The target is the molecular chaperone DnaJ from Puniceicoccales, possibly a single domain of it.

Target sequence: MKKSQIFQTKVDEQPDNSLFRFSLGQALHEEGAASESIPHLQHCADSREDWMLPRILLGKALLQAGRPSEAKPILEKALNLAVEQHHDDPAGELRALIADL

Starting nanobody, numbered sequentially along the chain: DVQLVESGGGLVQAGGSLRVSCAASGRTFSIQGMGWFRQAPGKEREFVAAIRWIDGSTYYADSVKGRFTISRDSAKNTVYLQMNSLKPEDTAVYYCAATEWPGLYDELLGDEDLYWGQGTQVTVSS

Structure prediction before any mutation:
């Protein structure tokens, strides 16, 4: 059974659990279905202002869906979080992504 | 690629205390939880304790509740297991584990969703 099917079941049981939504979004990214992750990762981003990873995945999913104007502010917030939280590798990747927008 | 290195194991008398630590390196920004398992000779590996990265929630096996404390230093990507009131039954190899899956940390008992350390021996003499 795919991880996305496992986490979809958990999200159906507990729709407001942002940890299950993040895990579903991460599974969808790994499975090549990143655009399907958007509503789940948006839920995660809305749930916590300091959560970097869902913003990275959300921004990337929006870029893959052809929605760069929506992705840019999300990736910029993720970059600020990466810098504040001392995540140098994600910060470098985010700078490169944003520069191409 | 996450690498985990345990340290702090050793020999201690029953009733004593010991602290083990685990440092993560590599792709550490993706870690969503870390914890400890242990395996005594001839027994199955068993869950000991875990801490979730996003909110600091902790979980403990019933056999160690009240005696063991897991904590973290997120700036160093390190978790600690403080083991008090040690018993001979606590003798085992203690393995550090890490996961990228915040919704599965203690619901998955298999190896497939975890990064593992090499283990550190804790021996409690009577």
């Amino acid at each position: 059974m795919k991880k996305s099917q496992i986490f979809q079941t958990k999200v159906d049981e507990q729709p407001d659990n942002s940890l299950f939504r993040f895990s579903l979004g991460q599974a969808l990214h790994e499975e090549g279905a990143a655009s399907e992750s958007i509503p789940h990762l948006q839920h995660c981003a809305d749930s916590r202002e300091d959560w970097m990873l869902p913003r990275i995945l959300l921004g990337k999913a929006l870029l893959q869906a052809g929605r760069p104007s929506e992705a840019k502010p999300i990736l910029e917030k993720a970059l600020n979080l990466a810098v504040e939280q001392h995540h140098d590798d994600p910060a470098g990747e985010l700078r490169a992504l944003i520069a191409d927008l | 690629d996450v690498q985990l290195v345990e340290s702090g194991g050793g020999l201690v008398q029953a009733g004593g205390s010991l602290r083990v630590s685990c440092a993560a390196s590599g792709r550490t920004f993706s870690i969503q939880g870390m914890g400890w398992f242990r395996q005594a000779p001839g027994k199955e590996r068993e869950f000991v304790a875990a801490i979730r990265w996003i909110d600091g929630s902790t979980y403990y096996a019933d056999s160690v509740k009240g005696r063991f404390t897991i904590s973290r230093d997120s700036a160093k990507n390190t978790v600690y297991l403080q083991m008090n009131s040690l018993k001979p039954e606590d003798t085992a190899v203690y393995y550090c584990a890490a996961t990228e899956w915040p919704g599965l940390y203690d619901e998955l008992l298999g190896d497939e969703d975890l990064y593992w350390g090499q283990g550190t021996q804790v021996t409690v003499s009577s």

All structures here are computer models, and the effects on binding are predicted from them, not measured.

The first mutant is R52W+W101I+G103W. In the starting binder, R52 of CDR2 rests against target L19. In CDR3, W101 spreads over target K3, F7, S23, Q26, A27 and E30, and the G103 backbone hydrogen-bonds to target S23. The mutant scores far below the start, which remains the current lead. No reliable binding arrangement emerges, so the loss cannot be traced to one swap.

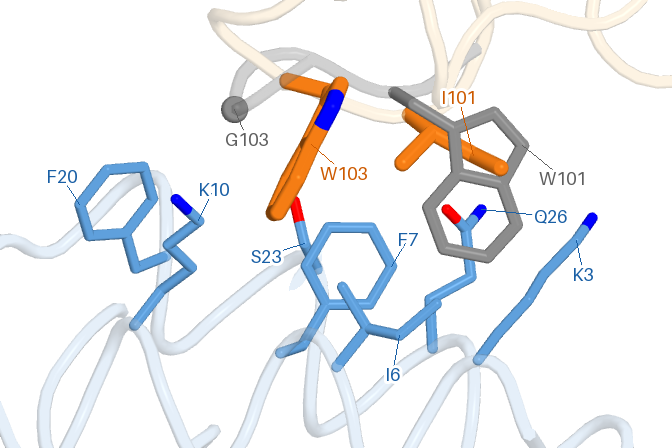
W101I+G103W near target F7, F20, S23 and Q26, with old side chains gray, new ones orange and target residues blue. Dashes in these pictures mark polar contacts in a single prediction; some don't hold up in repeat predictions, and the text doesn't count them.

F29Q+S30D+G103S pairs another replacement of that glycine with changes in CDR1, where F29 contacts target M52, L53, H87 and P90, and S30 grazes target L53. The calculation strongly disfavors it. Its placement is uncertain, although polar groups plausibly suit this largely nonpolar patch poorly.

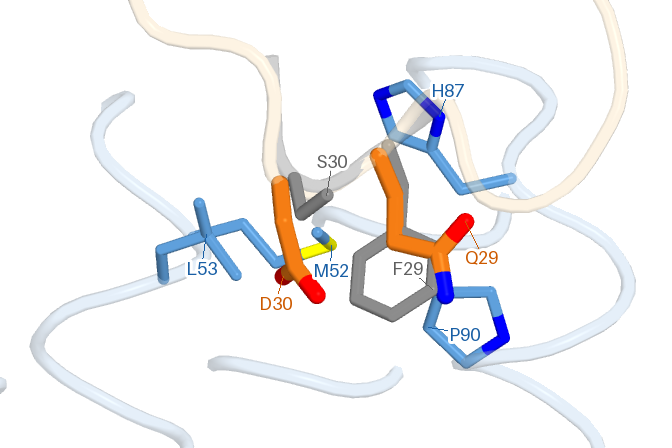
F29Q+S30D overlaid on the earlier design's pose, beside target M52, L53, H87 and P90.

R52K alone exchanges the arginine against target L19 for another positive residue. It underperforms in silico. The model cannot settle on a pose, so contacts offer no explanation, but keeping the charge is evidently not enough.

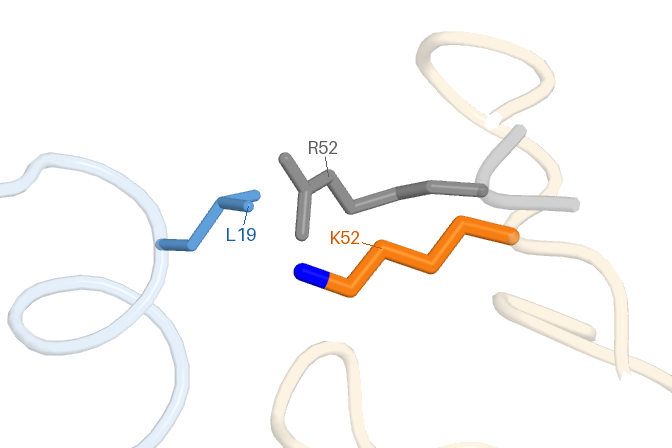
R52K beside target L19.

P102A+L108Y alters CDR3, where P102 leans on target L19 and F22 and L108 has no consistent partner. This mutant scores far above the start and becomes the current lead. A102 keeps L19 and gains a backbone hydrogen bond to target S23, while Y108 reaches target I6 and K10. Alanine has the backbone NH that proline lacks, which may help, though this pair does not separate the swaps.

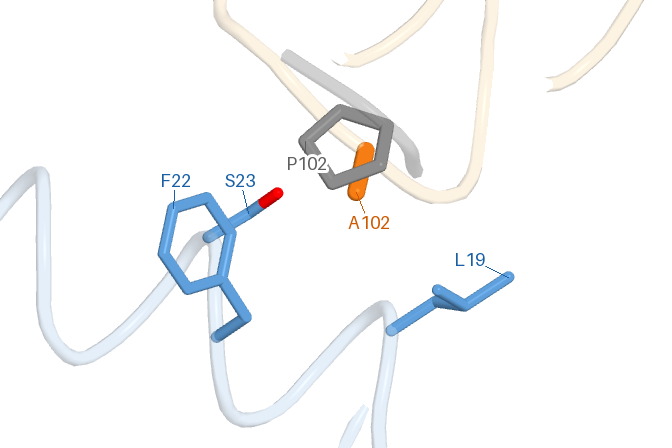
P102A with target L19, F22 and S23.

Next, F29H+R52K+Y108F changes the binder residues facing the target's M52 patch, L19 and the I6/K10 pair, respectively. It falls far below the current lead. H29 loses target L53, K52 still meets L19, and F108 only brushes K10. Thinner contact may contribute, as may the lysine already disfavored alone.

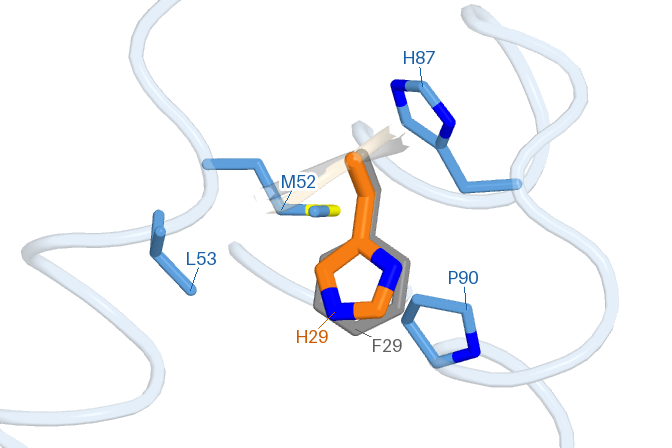
F29H against target M52, L53, H87 and P90.

A102L+Y108L replaces the alanine at target L19 and S23 and the tyrosine at target I6 and K10. The pair underperforms badly in silico. L108 retains both partners, whereas L102 touches target L19 and F22 without the S23 bond, and binder F29 loses target H87. A bulkier residue at 102 may hold the backbone away from the helix.

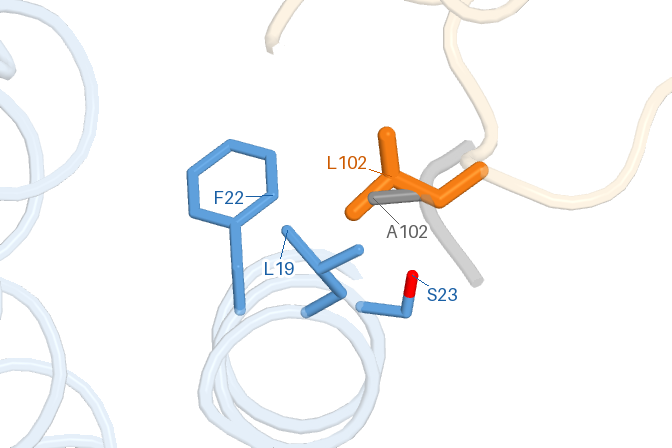
A102L near target L19, F22 and S23.

I54L+A102S+D113G changes that same alanine, along with I54, which lies against target R48 and W51, and D113, which forms a salt bridge with target K3. The combination is heavily disfavored by the calculation. Glycine cannot keep the salt bridge, but without a dependable pose the cause stays open.

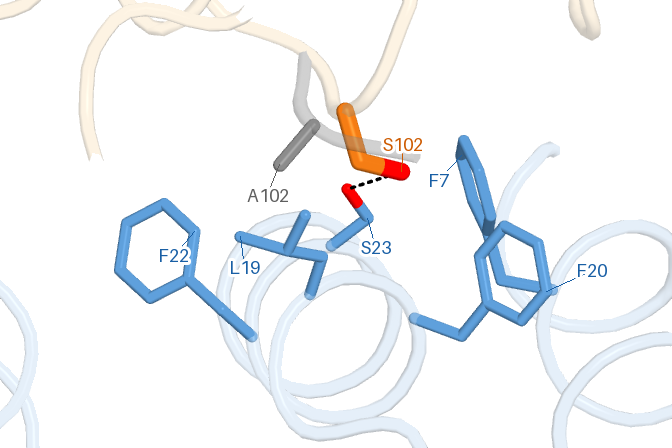
A102S among target F7, L19, F20, F22 and S23.

F29Y+E100R+Y108L involves the ring on the target's M52 patch, a glutamate whose backbone bonds to target Q26, and the tyrosine on target I6 and K10. It outperforms the current lead in silico, and all three swaps carry forward. R100 keeps the backbone bond and adds a salt bridge to target E30. Y29 holds target M52, H87 and P90 but not L53, and L108 only skims its partners. The new charge pairing is a plausible source of the gain, though it is not tested alone.

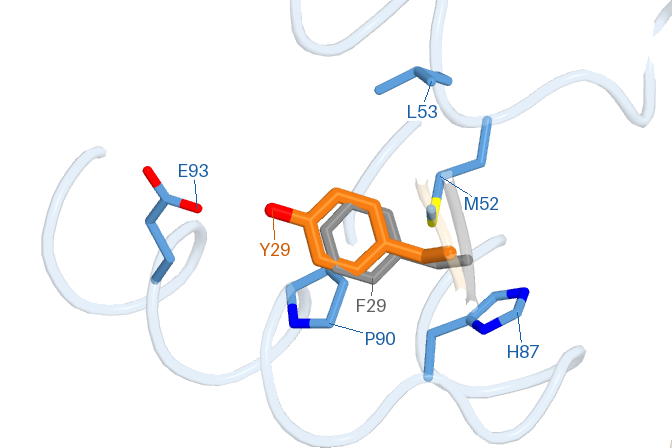
F29Y with target M52, L53, H87, P90 and E93.

A102P puts proline back where alanine touches target L19 and bonds to S23. It scores below the current lead. Proline regains target F22 but gives up the hydrogen bond, and binder Y29 loses target H87. This single swap shows that the calculation prefers alanine itself, probably in part for that backbone bond.

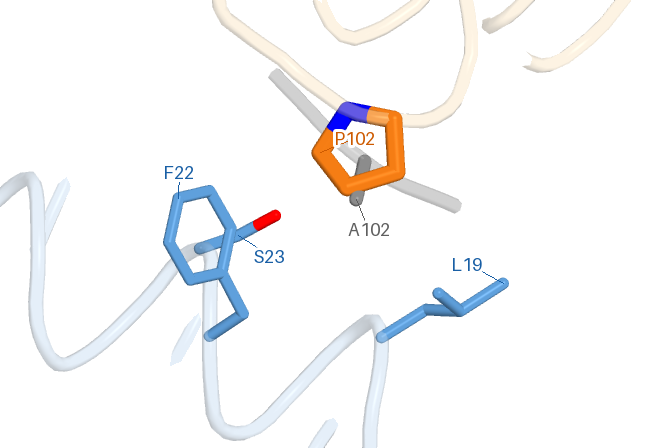
A102P beside target L19, F22 and S23.

G103R adds a long, charged side chain where glycine now lightly touches target L19 and F20. The calculation disfavors it. Although binder L108 gains firmer contact with target I6, R103 sits near target K10, and repulsion between the positive charges likely outweighs that gain.

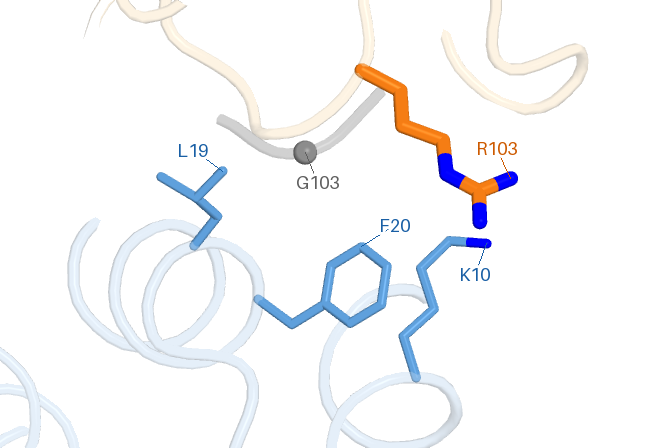
G103R with target K10, L19 and F20.

G33S+W101R changes a CDR1 glycine with no lasting target contact and the tryptophan that spans target K3, F7, S23, Q26, A27 and E30. The result scores far below the current lead. S33 remains unengaged. R101 touches F7, hydrogen-bonds to Q26 and pairs with E30, but lies near the positive K3, which also gains a salt bridge from binder E112. New polar bonds apparently cannot replace a broad aromatic surface.

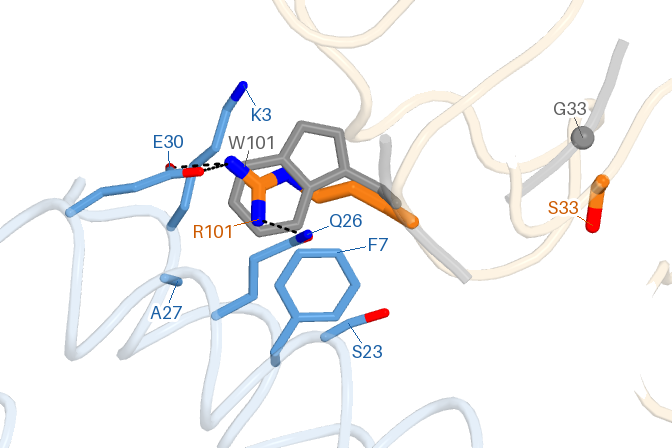
W101R+G33S with target K3, F7, S23, Q26, A27 and E30.

R52M replaces the arginine lying against target L19. It is favored by the calculation and becomes the current lead. The binder's M52 keeps the L19 contact, and its L108 settles onto target I6. A flexible, uncharged chain probably suits the neighboring leucine better than arginine or lysine does.

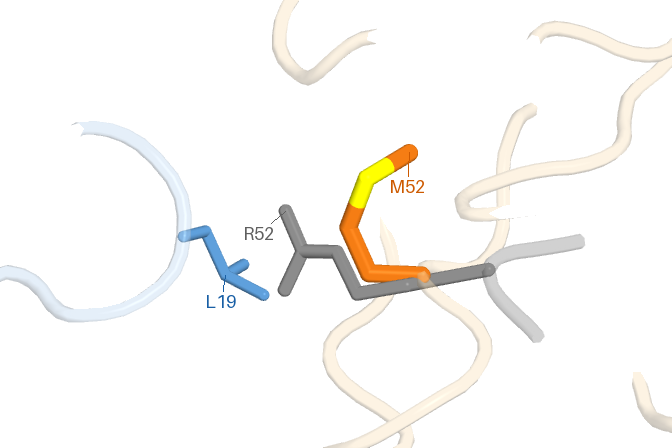
R52M beside target L19.

Q32E+R100E+W101G alters Q32, which contacts target F22, R100, which bonds to target Q26 and E30, and the broadly engaged tryptophan. It underperforms by a wide margin in silico. No trustworthy pose results, but removing the ring and placing a negative charge near target E30 are both reasonable suspects.

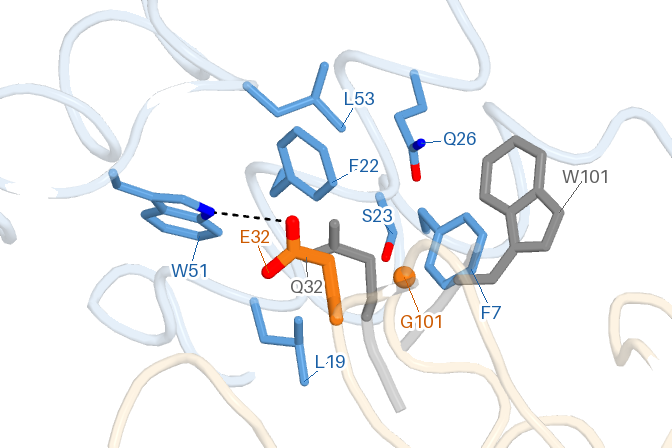
W101G+Q32E with target F7, L19, F22, S23, Q26, W51 and L53.

L108M substitutes an unbranched side chain for the leucine on target I6 and K10. It scores about level with the current lead, so leucine stays. Methionine keeps both partners and also reaches target F7, a reminder that an added contact need not boost predicted binding.

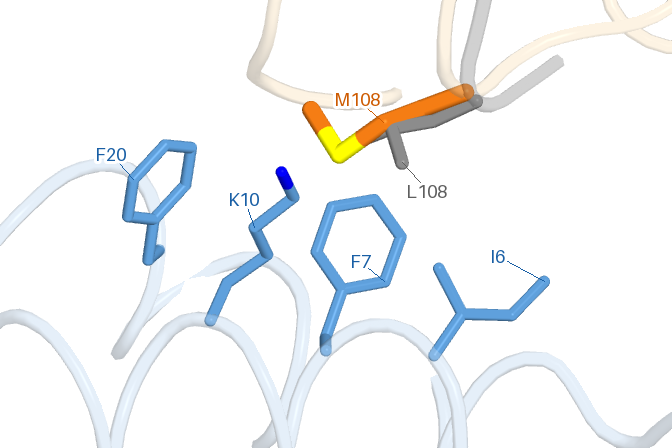
L108M near target I6, F7, K10 and F20.

In Y29V+Y105W, the first tyrosine covers target M52, H87 and P90, while the second just grazes target F20. The pair is predicted to diminish binding. V29 loses target M52, and W105 finds no stable partner. Elsewhere, binder L104 gains target F7 while A102 loses F20. Valine may be too short to span its patch, though either swap could be responsible.

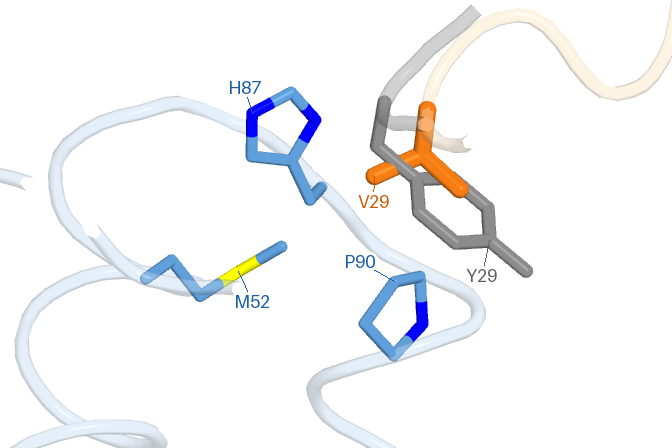
Y29V against target M52, H87 and P90.

S30G+R100H+Y105T changes the binder's light contacts with target L53 and F20, together with the arginine at target Q26 and E30. The calculation strongly disfavors this mutant. G30 still brushes L53, and T105 has no regular contact. H100 retains the backbone bond to Q26 but loses the other hydrogen bond and the salt bridge, suggesting that arginine's reach and charge matter.

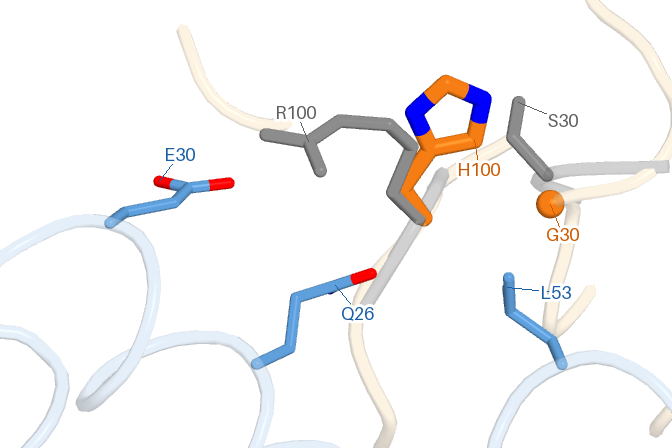
R100H+S30G with target Q26, E30 and L53.

A102V enlarges an alanine that now touches target L19 and F20 and bonds to S23. It scores below the current lead. Valine preserves L19 and the hydrogen bond but loses F20. The bond alone therefore seems insufficient, and a small side chain probably fits best.

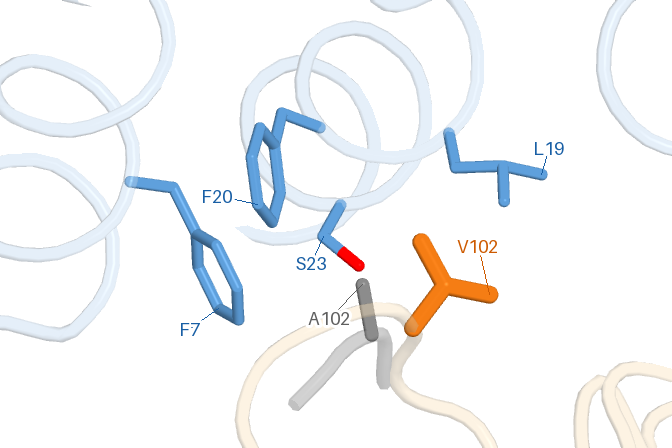
A102V among target F7, L19, F20 and S23.

Y29I+W101F replaces the tyrosine on target M52, H87 and P90 and the tryptophan stretching from target K3 to E30. It greatly underperforms in silico. I29 loses target P90, F101 loses E30, and binder A102 loses target F20. Both replacements are hydrophobic, so reduced size or altered shape is the likelier problem.

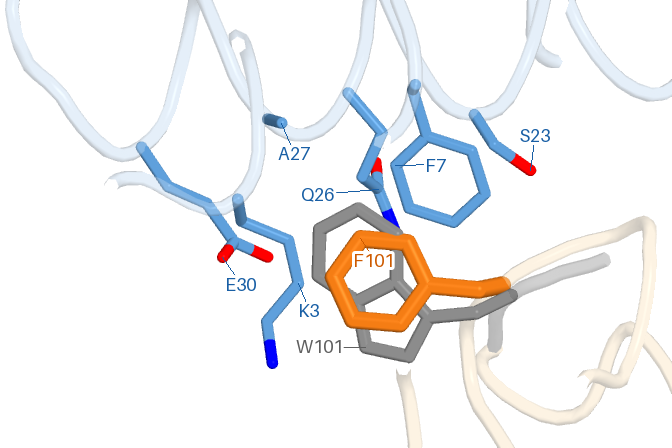
W101F with target K3, F7, S23, Q26, A27 and E30.

The best design overall is the lead established by R52M. It differs from the start by F29Y+R52M+E100R+P102A, with position 108 back at leucine. It scores far above the starting nanobody, and its interface is modelled with confidence.

Final sequence: DVQLVESGGGLVQAGGSLRVSCAASGRTYSIQGMGWFRQAPGKEREFVAAIMWIDGSTYYADSVKGRFTISRDSAKNTVYLQMNSLKPEDTAVYYCAATRWAGLYDELLGDEDLYWGQGTQVTVSS

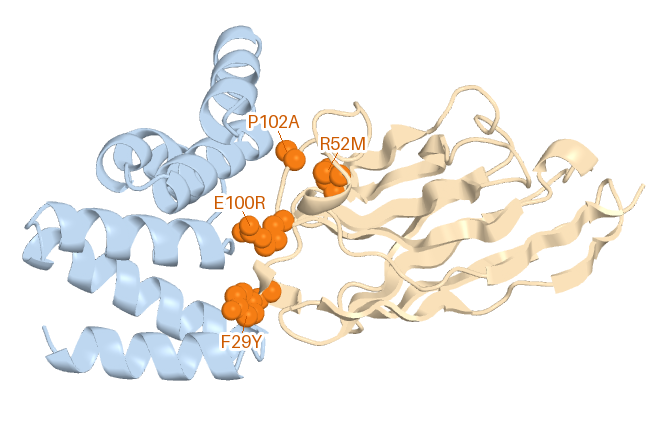
The whole final complex, with the target pale blue, the binder pale orange and side chains that differ from the start as orange spheres.

On this mostly helical target surface, the predictions favor a CDR3 with tryptophan at 101 for broad coverage, arginine at 100 to engage target Q26 and E30, and a small alanine at 102 whose backbone can bond to target S23. Leucine and methionine serve about equally at 108, against target I6 and K10. In the other loops, the favored design has an aromatic ring at 29 over target M52, H87 and P90, and an uncharged methionine at 52 beside target L19. It also retains Q32 on target F22, I54 on target R48 and W51, and D113 paired with target K3, although none of these is tested alone.

The predictions argue against proline or larger aliphatic residues at binder position 102, lysine at 52, and arginine at 103 near target K10. Smaller or charged replacements for W101 and nonaromatic residues or histidine at 29 also look unfavorable, though that evidence comes only from combined swaps.